Target: AAA-ATPase-like domain-containing protein, from Weeksellaceae (the sequence may be one domain of it): MKNFKLIDFLETKPETSAYYYTDKGFLKYDKFTRSFYDENNSSPKVKYWFDEIKTFEDSSKVLIKYLCKKHHPHTTVIVTSTNSELLEGTKSTGKVLEFLKD

Starting antibody, heavy chain then light chain, each numbered sequentially from its first residue: VH: EVQLVQSGAEVKKPGSSVKVSCKASGYTLTDFMSHWVRQAPGQSLEWIGYIVPVDGDTDYNQKFKNRATLTVDNPTNTAYMELSSLRSEDTAFYYCVNHKPEEFYWGQGTLVTVSS VL: DIQLTQSPSTLSASVGDRVTITCRASESLDDEGKNMLTWFQQKPGKAPKLLMYANYKLQSGVPSRFSGSGSGTEFTLTISSLQPDDFATYYCQQFLSPPYSFGQGTKVEVK

Predicted complex (target, then binder):
Amino acid sequence: MKNFKLIDFLETKPETSAYYYTDKGFLKYDKFTRSFYDENNSSPKVKYWFDEIKTFEDSSKVLIKYLCKKHHPHTTVIVTSTNSELLEGTKSTGKVLEFLKD
Amino acid sequence: EVQLVQSGAEVKKPGSSVKVSCKASGYTLTDFMSHWVRQAPGQSLEWIGYIVPVDGDTDYNQKFKNRATLTVDNPTNTAYMELSSLRSEDTAFYYCVNHKPEEFYWGQGTLVTVSS
Amino acid sequence: DIQLTQSPSTLSASVGDRVTITCRASESLDDEGKNMLTWFQQKPGKAPKLLMYANYKLQSGVPSRFSGSGSGTEFTLTISSLQPDDFATYYCQQFLSPPYSFGQGTKVEVK
């Protein structure tokens, strides 16, 4: 179900400390020492690591969770290629049907 | 036994270079990130830079970027710091510090004295 | 660059005293719930010795009278009952981002 992108470790290192699949196995990356470690706390020379490709749904869930936690009734986030705006509704009519045509 | 042993004290003239060695025993250098830190007499510590021995990744404090060179020799389990264009204000104790998650090992320090 | 300021610069104390040292950072040291600040002890003529790692995790062999607290930009090192071996200079260091800066130090000396 999950998709992965192969990344050259010398070109790009992970931004987050976590476990990743690598050419040397499933290893823990520590971003502060900028190295991968095996279960013996030894650091093998990793050439490639795999990063999970984040879907639109994965990214959207982070924002949805934020909206749910903030107790903002009628809040909306609008995201463009250059900005993000958190909006809070102050008034609503509900459905307005009187102008519809048959 | 885990040990990190640095080369001996040096007296240098302004404008020259110094190369301090830091030999690890009891563990493999490539398992660590190697930092270099200095402390002028009576003053606080100052970070010089790091090298990751397993892949050669480096970064330097901007203050030293054009004068400091960090290297490793993995077969001899030894890290090196070279500082060029020495000035009197470079007089300090120089420490190597080998770091991996939750483990820190400090060398004993190397006094470098720069005087005319 | 992240600047660390310790207070006090010098502290006179007696054996048995509760000692508190503060380290203030110019920006938050929080990284996903970890406070990327470490504390070191240094005695004259010796290399610094790590006391505690991020989130106040004591290094092996460090007495339990040492503890840490704080978050964000303000951190404290506490010695609950000062012992003769604790007269030394204490430094904080941040490991959030290069350059990995140190505080200017706090000297704890006999009263």

Every structure and every outcome below is computed, not measured, so experiments could show different binding effects.

The first mutant carries V54L and D57E, both in the second CDR loop of the heavy chain. Before the edits, heavy Val54 rests against target Lys45, while heavy Asp57 touches target Lys13 and forms salt bridges with Lys13 and Arg34. The pair is expected to enhance affinity, and both edits enter the parent sequence. Heavy Leu54 now reaches target Ser43 as well as Lys45. Heavy Glu57 keeps both salt bridges and lies against Arg34, and the backbone of heavy Pro101 gains a hydrogen bond to target Asn41. A likely reason is that leucine is larger than valine and covers more surface, while glutamate keeps the negative charge that suits a lysine and an arginine. The two edits are not separated.

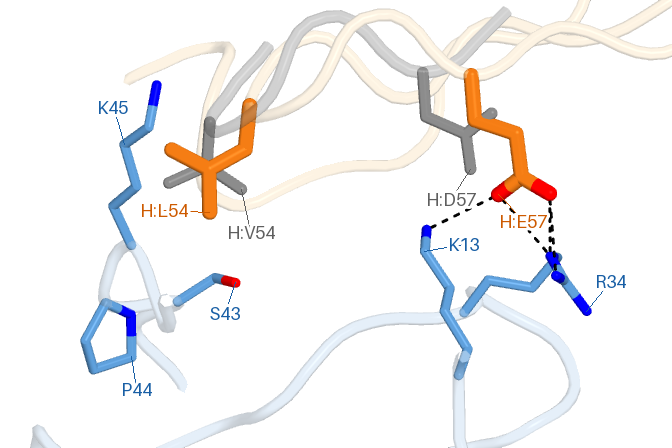
Close-up of heavy V54L and D57E, with the old side chains in gray, the new ones in orange and target residues Lys13, Arg34, Ser43, Pro44 and Lys45 in blue. Dashes in these pictures mark polar contacts in a single prediction; the description keeps to bonds found in a majority of the models.

The next mutant combines heavy D55M with heavy P101L. Heavy Asp55, in the second CDR loop, contacts target Leu10 and forms a salt bridge with target Lys13. Heavy Pro101, in the third, sits against target Asp30 and Tyr37, and its backbone bonds to Asn41. The calculation strongly disfavors this pair, and the parent sequence stays as it was. The model no longer settles on a reliable placement, so there are no new contacts to read. Methionine cannot replace the charge that pairs with Lys13, which may contribute, but the loss cannot be assigned to either edit.

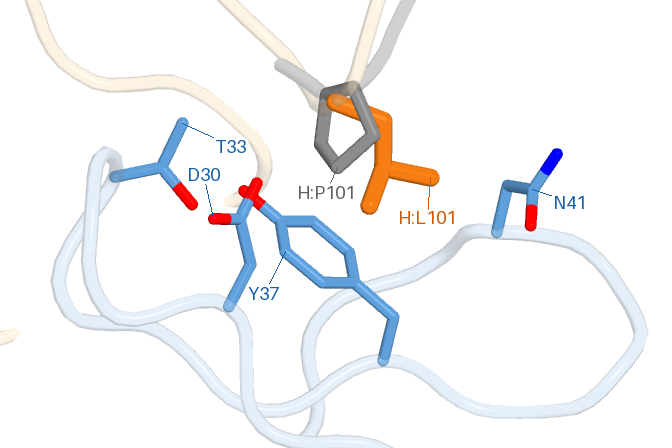
Close-up of heavy P101L, with target residues Asp30, Thr33, Tyr37 and Asn41.

Heavy P101D is tried together with light Y100F. Heavy Pro101 has the contacts just described, with target Asp30, Tyr37 and Asn41. Light Tyr100, in the third CDR loop of the light chain, only grazes target Phe32. The mutant is expected to hurt binding badly, and it is not carried forward. Again the binder has no dependable position on the target. An aspartate at 101 would bring a negative charge close to the negative target Asp30, a plausible source of trouble, though light Y100F changes at the same time.

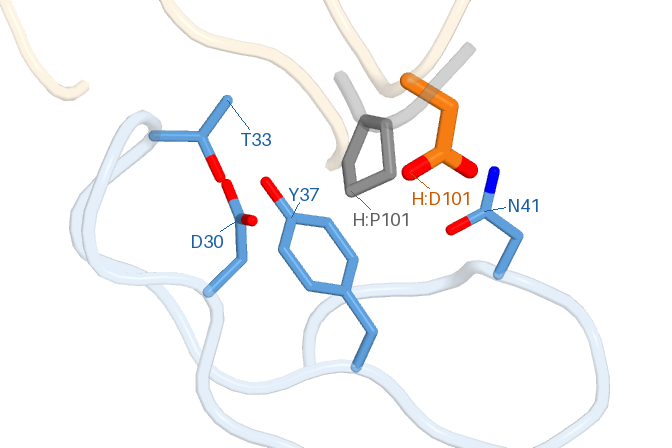
Close-up of heavy P101D, laid onto the earlier design's pose, with target residues Asp30, Thr33, Tyr37 and Asn41.

Another mutant pairs heavy P101S with light D31R. The proline still lies against target Asp30 and Tyr37. Light Asp31, in the first CDR loop of the light chain, forms a salt bridge with target Lys31 and touches Phe32. A large predicted loss follows, and the parent sequence is kept. The modelled complex is too uncertain to show what the new residues do. Arginine puts a positive charge where the parent sequence has a negative one facing a lysine, so repulsion is a reasonable suspicion. The part played by the serine remains open.

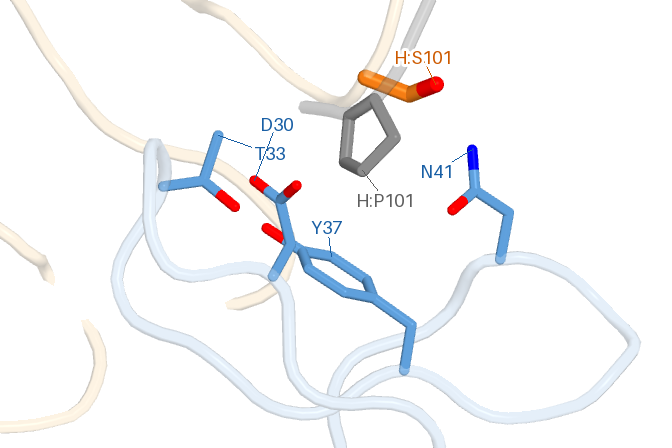
Close-up of heavy P101S, laid onto the earlier design's pose, with target residues Asp30, Thr33, Tyr37 and Asn41.

Next come heavy D31G and heavy E103D. Heavy Asp31, in the first CDR loop, touches target Ser42, and its side chain hydrogen-bonds to the backbone of Ser43. Heavy Glu103, in the third loop, hydrogen-bonds to target Asn41. The modelled interaction gets much weaker, so neither edit is retained. No trustworthy arrangement is left to inspect. Glycine has no side chain with which to make the old contacts at Ser42 and Ser43, which probably matters, but E103D may also contribute.

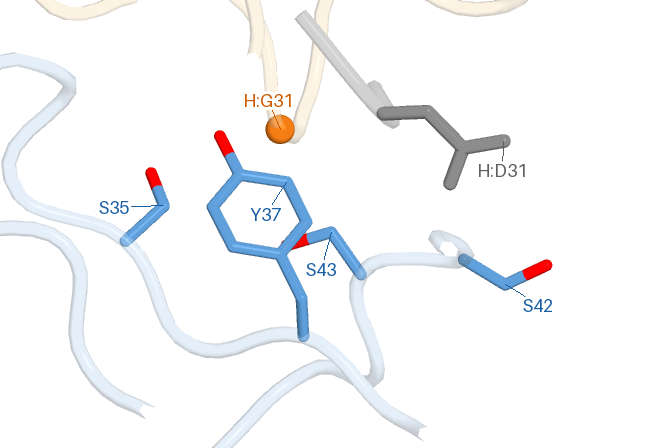
Close-up of heavy D31G, with target residues Ser35, Tyr37, Ser42 and Ser43.

The following mutant has heavy D55Q and heavy H99Y. In the parent sequence, heavy Asp55 contacts target Leu10 and pairs with the charge of Lys13, while heavy His99 lies against target Thr33. The calculation disfavors the change, and the parent sequence stands. Yet heavy Gln55 touches both Phe9 and Leu10 and hydrogen-bonds to Lys13, to Ser35 and to the backbone of Arg34. Heavy Tyr99 keeps the contact with Thr33. On paper this is a richer set of contacts, so the contacts do not explain the predicted loss.

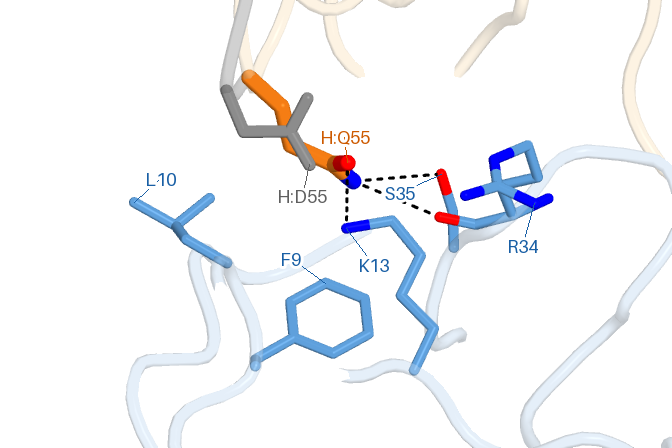
Close-up of heavy D55Q, with target residues Phe9, Leu10, Lys13, Arg34 and Ser35.

Heavy D31N and heavy L54V are tested together, the second of which restores the starting residue. Heavy Asp31 touches target Ser42 and bonds to the backbone of Ser43, and heavy Leu54 covers target Ser43 and Lys45. This mutant is expected to reduce affinity, and the parent sequence keeps Asp31 and Leu54. Heavy Asn31 reproduces both contacts of the aspartate. Heavy Val54 holds on to Lys45 but loses Ser43, while heavy Pro101 gains contact with target Thr33 and gives up its backbone hydrogen bond to Asn41. The smaller valine probably covers less of the target, although a cost from D31N cannot be excluded.

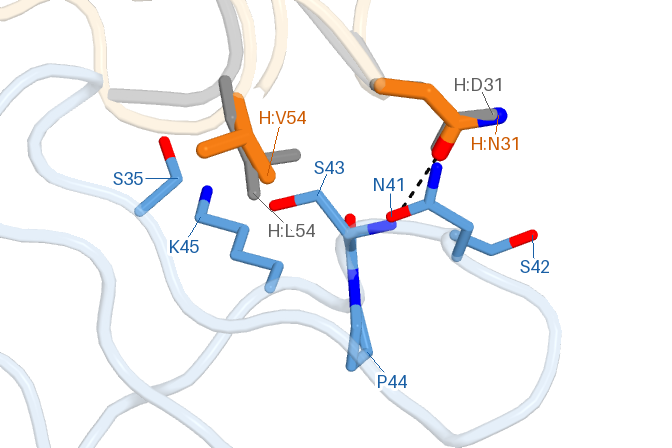
Close-up of heavy D31N and L54V, with target residues Ser35, Asn41, Ser42, Ser43, Pro44 and Lys45.

Now heavy K100L is combined with light L96F. Heavy Lys100, in the third CDR loop, lies along target Tyr37 and Asn41, and its side chain hydrogen-bonds to the backbone of Asn41. Light Leu96, in the light chain's third loop, merely brushes target Phe32. A severe predicted loss results, and both edits are dropped. The model cannot place this binder with confidence. Leucine has no polar group to replace the lysine's hydrogen bond, which is a likely part of the problem, though this pair alone does not prove it.

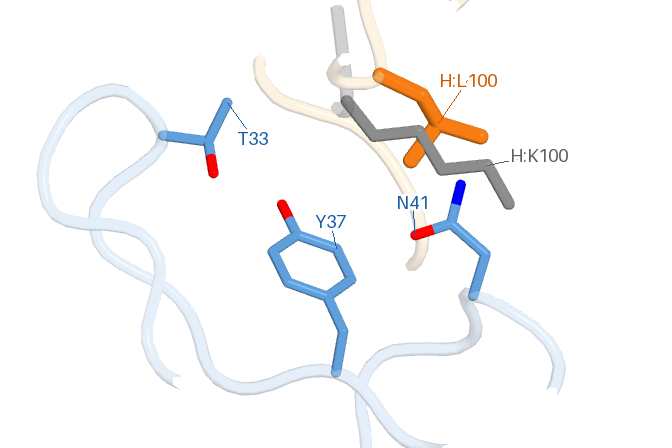
Close-up of heavy K100L, laid onto the earlier design's pose, with target residues Thr33, Tyr37 and Asn41.

Heavy L29I and heavy E103I come next. Heavy Leu29, in the first CDR loop, has no lasting contact with the target, whereas heavy Glu103 hydrogen-bonds to target Asn41. The pair is favored by the calculation, and both edits join the parent sequence. Heavy Ile29 still makes no lasting contact, and heavy Ile103 does little more than skim Asn41. A hydrogen bond has disappeared and nothing visible replaces it, so the contacts leave this predicted gain unexplained, and it belongs to the pair as a whole.

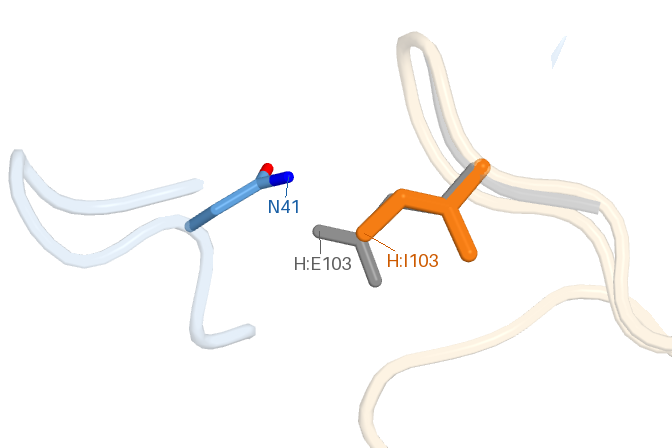
Close-up of heavy E103I, with target residue Asn41.

The next mutant joins heavy D55G to light D31V. In the current parent sequence, heavy Asp55 forms a salt bridge with target Lys13, and light Asp31 forms one with target Lys31 while touching Phe32. The result is a predicted loss, and the parent sequence does not change. The binder also settles in a different pose. There, the backbone of heavy Gly55 hydrogen-bonds to target Tyr48, and light Val31 touches target Tyr19, Phe26 and Glu39. Neither new residue is charged, so neither can form a salt bridge with a lysine, which may be why the original placement is not kept.

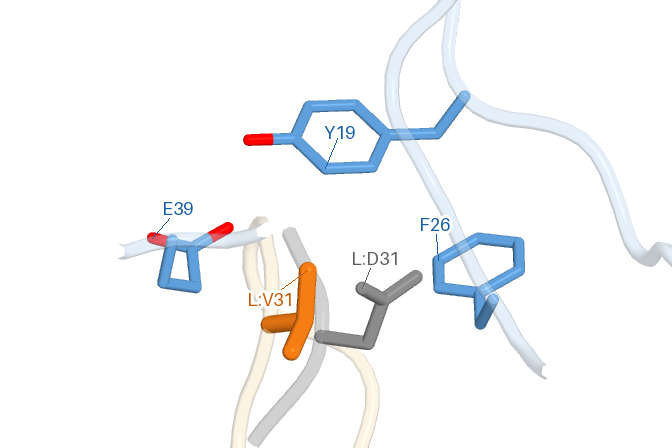
Close-up of light D31V, with the old binder laid onto the new pose and target residues Tyr19, Phe26 and Glu39.

Heavy D31L is then tried with heavy Y50R. Heavy Asp31 makes its usual contacts with target Ser42 and the backbone of Ser43. Heavy Tyr50, in the second CDR loop, lies against target Arg34. Together the edits are expected to hurt a great deal, and they go no further. The predicted complex loses any well-defined arrangement. Arginine at 50 would place like charges close together at Arg34, and leucine at 31 cannot make the aspartate's hydrogen bond, so either edit could be responsible.

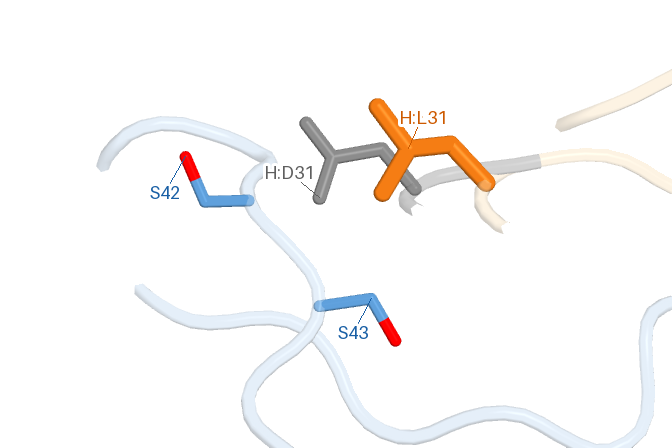
Close-up of heavy D31L, with target residues Ser42 and Ser43.

The mutant that follows has heavy D55Y and light Y56N. Heavy Asp55 has its salt bridge with target Lys13, while light Tyr56, in the light chain's second CDR loop, has no stable contact with the target. The modelled interaction gets stronger, and both edits are adopted into the parent sequence. Heavy Tyr55 touches target Phe9, Leu10 and Lys45, and its side chain hydrogen-bonds to the backbone of Pro44 and Val46. Light Asn56 still makes no stable contact. A large aromatic ring suits the greasy Phe9 and Leu10, and this probably outweighs the lost salt bridge. The contacts point to Tyr55, but light Y56N is not tested apart from it.

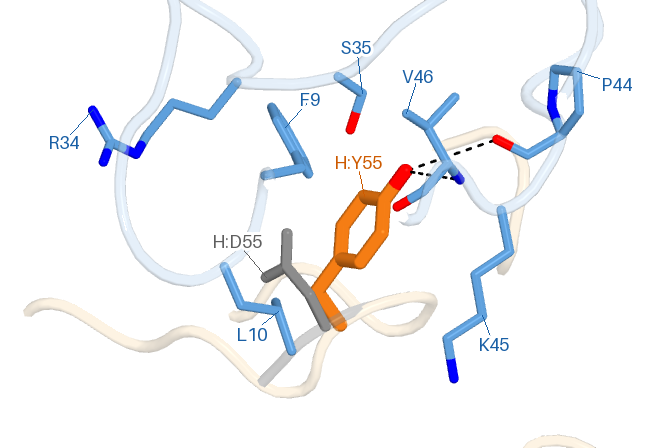
Close-up of heavy D55Y, with target residues Phe9, Leu10, Arg34, Ser35, Pro44, Lys45 and Val46.

Heavy L54I and light L96F are introduced into this new parent sequence. Heavy Leu54 covers target Ser43 and Lys45, and light Leu96 now rests firmly against target Phe32. The calculation is indifferent, with affinity expected to stay about the same, and the parent sequence is left alone. Heavy Ile54 retains only Lys45, light Phe96 has just a slight touch on Phe32, and heavy Tyr55 drops its hydrogen bond to the backbone of Pro44. Isoleucine matches leucine in size and greasiness, which may be why so little changes overall.

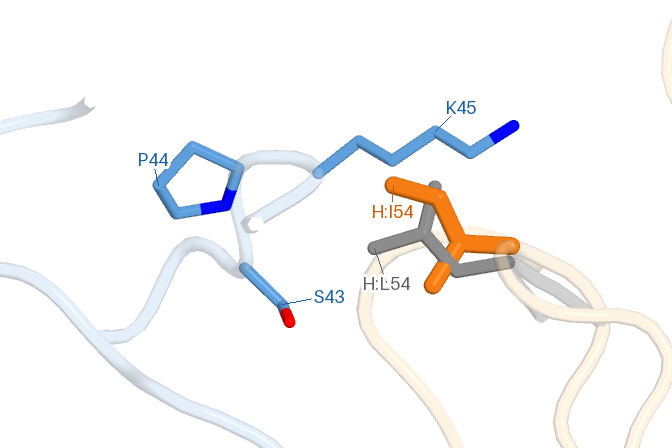
Close-up of heavy L54I, with target residues Ser43, Pro44 and Lys45.

Two neighbors change in the next mutant, heavy L54F and heavy Y55N. Heavy Leu54 touches target Ser43 and Lys45. Heavy Tyr55 covers Phe9, Leu10 and Lys45 and hydrogen-bonds to the backbone of Pro44 and Val46. The outcome is a large predicted loss, and the parent sequence retains both residues. Heavy Phe54 contacts Phe9 and Lys45, but heavy Asn55 touches only Leu10. The small, polar asparagine appears unable to do the work of the tyrosine, and the aromatic ring next door does not make up for it. Any harm from L54F itself remains unknown.

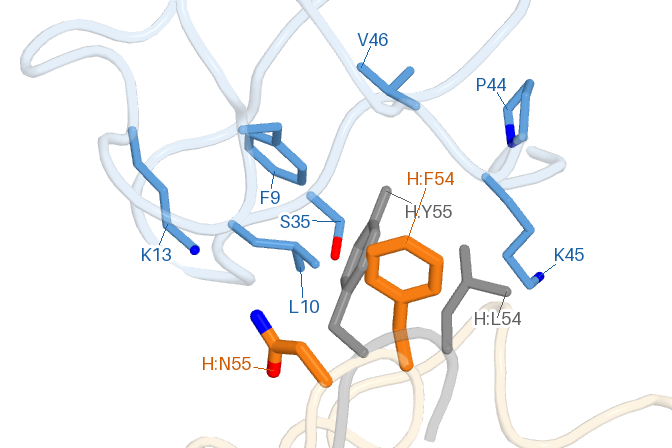
Close-up of heavy L54F and Y55N, with target residues Phe9, Leu10, Lys13, Ser35, Pro44, Lys45 and Val46.

Heavy Y50G accompanies light Y100W. Heavy Tyr50 lies on target Arg34, and light Tyr100 has only a glancing contact with target Phe32. Little net change is predicted, and neither edit is taken up. Heavy Gly50 and light Trp100 both lack a stable contact. Around them, heavy Val52 and Asp59 now touch Arg34, and the backbone of heavy Asp31 hydrogen-bonds to target Tyr37. In exchange, heavy Glu57 loses its contact and salt bridge with Arg34, and heavy Tyr55 loses its bond to the backbone of Pro44. These gains and losses may roughly cancel.

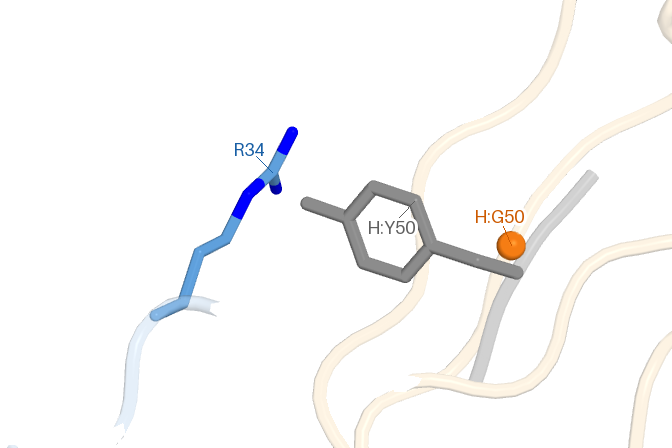
Close-up of heavy Y50G, with target residue Arg34.

Heavy Y55N returns, this time with light D31E. The tyrosine has its contacts with target Phe9, Leu10 and Lys45 and with the backbone of Pro44 and Val46. Light Asp31 pairs with target Lys31 and touches Phe32. The edits are expected to reduce affinity, so the parent sequence carries on without them. Heavy Asn55 again keeps only Leu10, and heavy Tyr50 loses its contact with Arg34. Light Glu31 preserves both contacts of the aspartate, as its matching charge would suggest, and the neighboring light Glu32 gains contact and hydrogen bonds with target Ser17. The shrunken contact at 55 is the likelier cause of the loss.

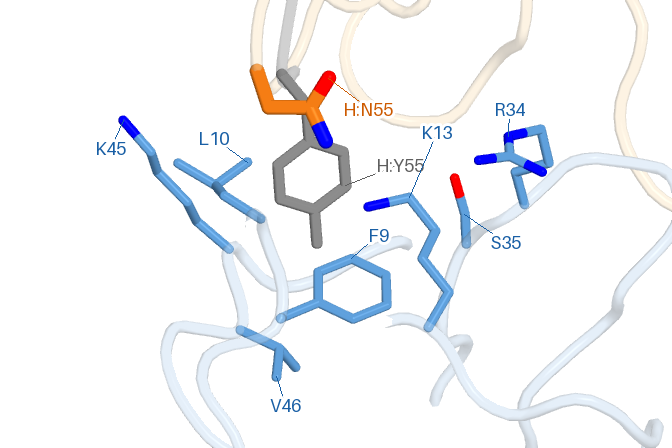
Close-up of heavy Y55N, with target residues Phe9, Leu10, Lys13, Arg34, Ser35, Lys45 and Val46.

The next mutant has heavy Y50L and heavy K100L. Heavy Tyr50 touches target Arg34, and heavy Lys100 contacts Tyr37 and Asn41, with its hydrogen bond to the backbone of Asn41. The calculation disfavors the pair heavily, and the parent sequence is unchanged. No believable placement emerges. As before, leucine at 100 cannot supply the lysine's hydrogen bond, a likely contributor, while the effect of leucine at 50 is not isolated.

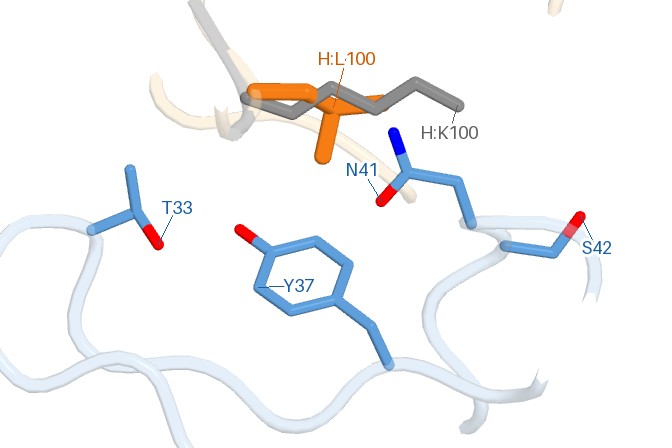
Close-up of heavy K100L, laid onto the earlier design's pose, with target residues Thr33, Tyr37, Asn41 and Ser42.

Heavy Y50H and heavy Y55F are made together. Heavy Tyr50 rests on target Arg34, and heavy Tyr55 makes its broad contact with Phe9, Leu10 and Lys45 plus the hydrogen bonds to the backbone of Pro44 and Val46. A steep predicted drop in affinity follows, and both tyrosines stay. The model gives no secure position for this binder. Phenylalanine keeps the ring but lacks the polar hydroxyl group, so it cannot form the tyrosine's hydrogen bonds. That may matter here, but Y50H could be equally to blame.

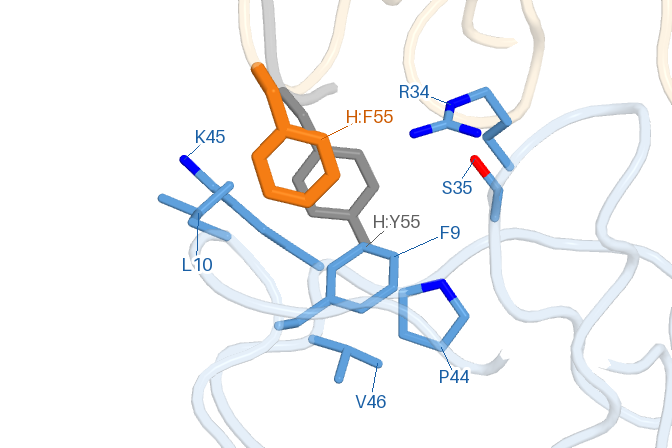
Close-up of heavy Y55F, laid onto the earlier design's pose, with target residues Phe9, Leu10, Arg34, Ser35, Pro44, Lys45 and Val46.

The best design overall is therefore the parent sequence that emerged from the D55Y and Y56N mutant. It differs from the start by heavy L29I, V54L, D55Y, D57E and E103I and light Y56N, and a large gain in affinity over the start is predicted: VH: EVQLVQSGAEVKKPGSSVKVSCKASGYTITDFMSHWVRQAPGQSLEWIGYIVPLYGETDYNQKFKNRATLTVDNPTNTAYMELSSLRSEDTAFYYCVNHKPEIFYWGQGTLVTVSS VL: DIQLTQSPSTLSASVGDRVTITCRASESLDDEGKNMLTWFQQKPGKAPKLLMYANNKLQSGVPSRFSGSGSGTEFTLTISSLQPDDFATYYCQQFLSPPYSFGQGTKVEVK

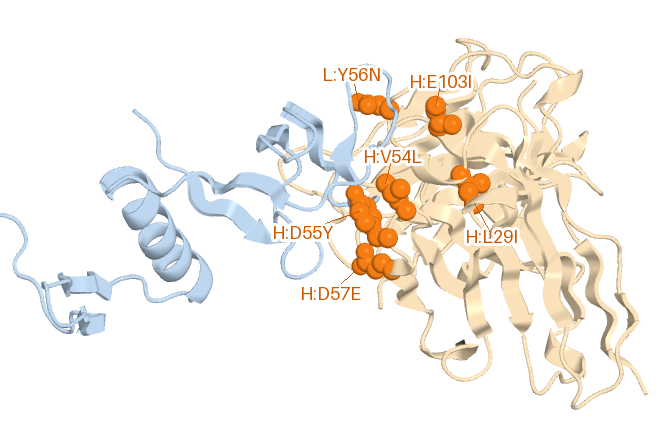
The whole final complex, with the target in pale blue, the binder in pale orange and the side chains that differ from the start as orange spheres.

What this target seems to want is a binder that matches a mixed surface: positive charges at Lys31 and Arg34, greasy patches at Phe9, Leu10 and Phe32, and polar groups around Asn41 to Ser43. Since edits always come in pairs, the lessons are tendencies rather than proofs.

At heavy 55, the predictions favor tyrosine, which is both aromatic and able to hydrogen-bond. Asparagine appears in two losing pairs, and glutamine, glycine, methionine and phenylalanine do no better in theirs. At heavy 54, a mid-sized greasy residue is favored. Leucine is the safe choice, isoleucine looks comparable, and valine may be too small. At heavy 57, glutamate suits Arg34, though it is tested only alongside V54L.

Heavy 100 is best left as lysine, because leucine fails in both of its pairs. Heavy Pro101 is also best left alone. Leucine, aspartate and serine all come with large predicted losses, for reasons the contacts do not settle. At heavy 31, aspartate is the prudent choice beside Ser42 and Ser43. Glycine and leucine look risky, and asparagine keeps the contacts without a predicted benefit. Heavy 50 is less clear: glycine is tolerated in one pair, whereas arginine, leucine and histidine all sit in badly losing ones.

On the light chain, position 31 calls for a negative charge facing Lys31. Aspartate is the proven fit within the model, glutamate preserves its contacts, and arginine or valine should be avoided. Light 96 needs a greasy residue against Phe32, with leucine making the firmer contact. Finally, a longer list of contacts does not guarantee a better prediction, as glutamine at heavy 55 shows, and a lost hydrogen bond is not always costly, as isoleucine at heavy 103 shows.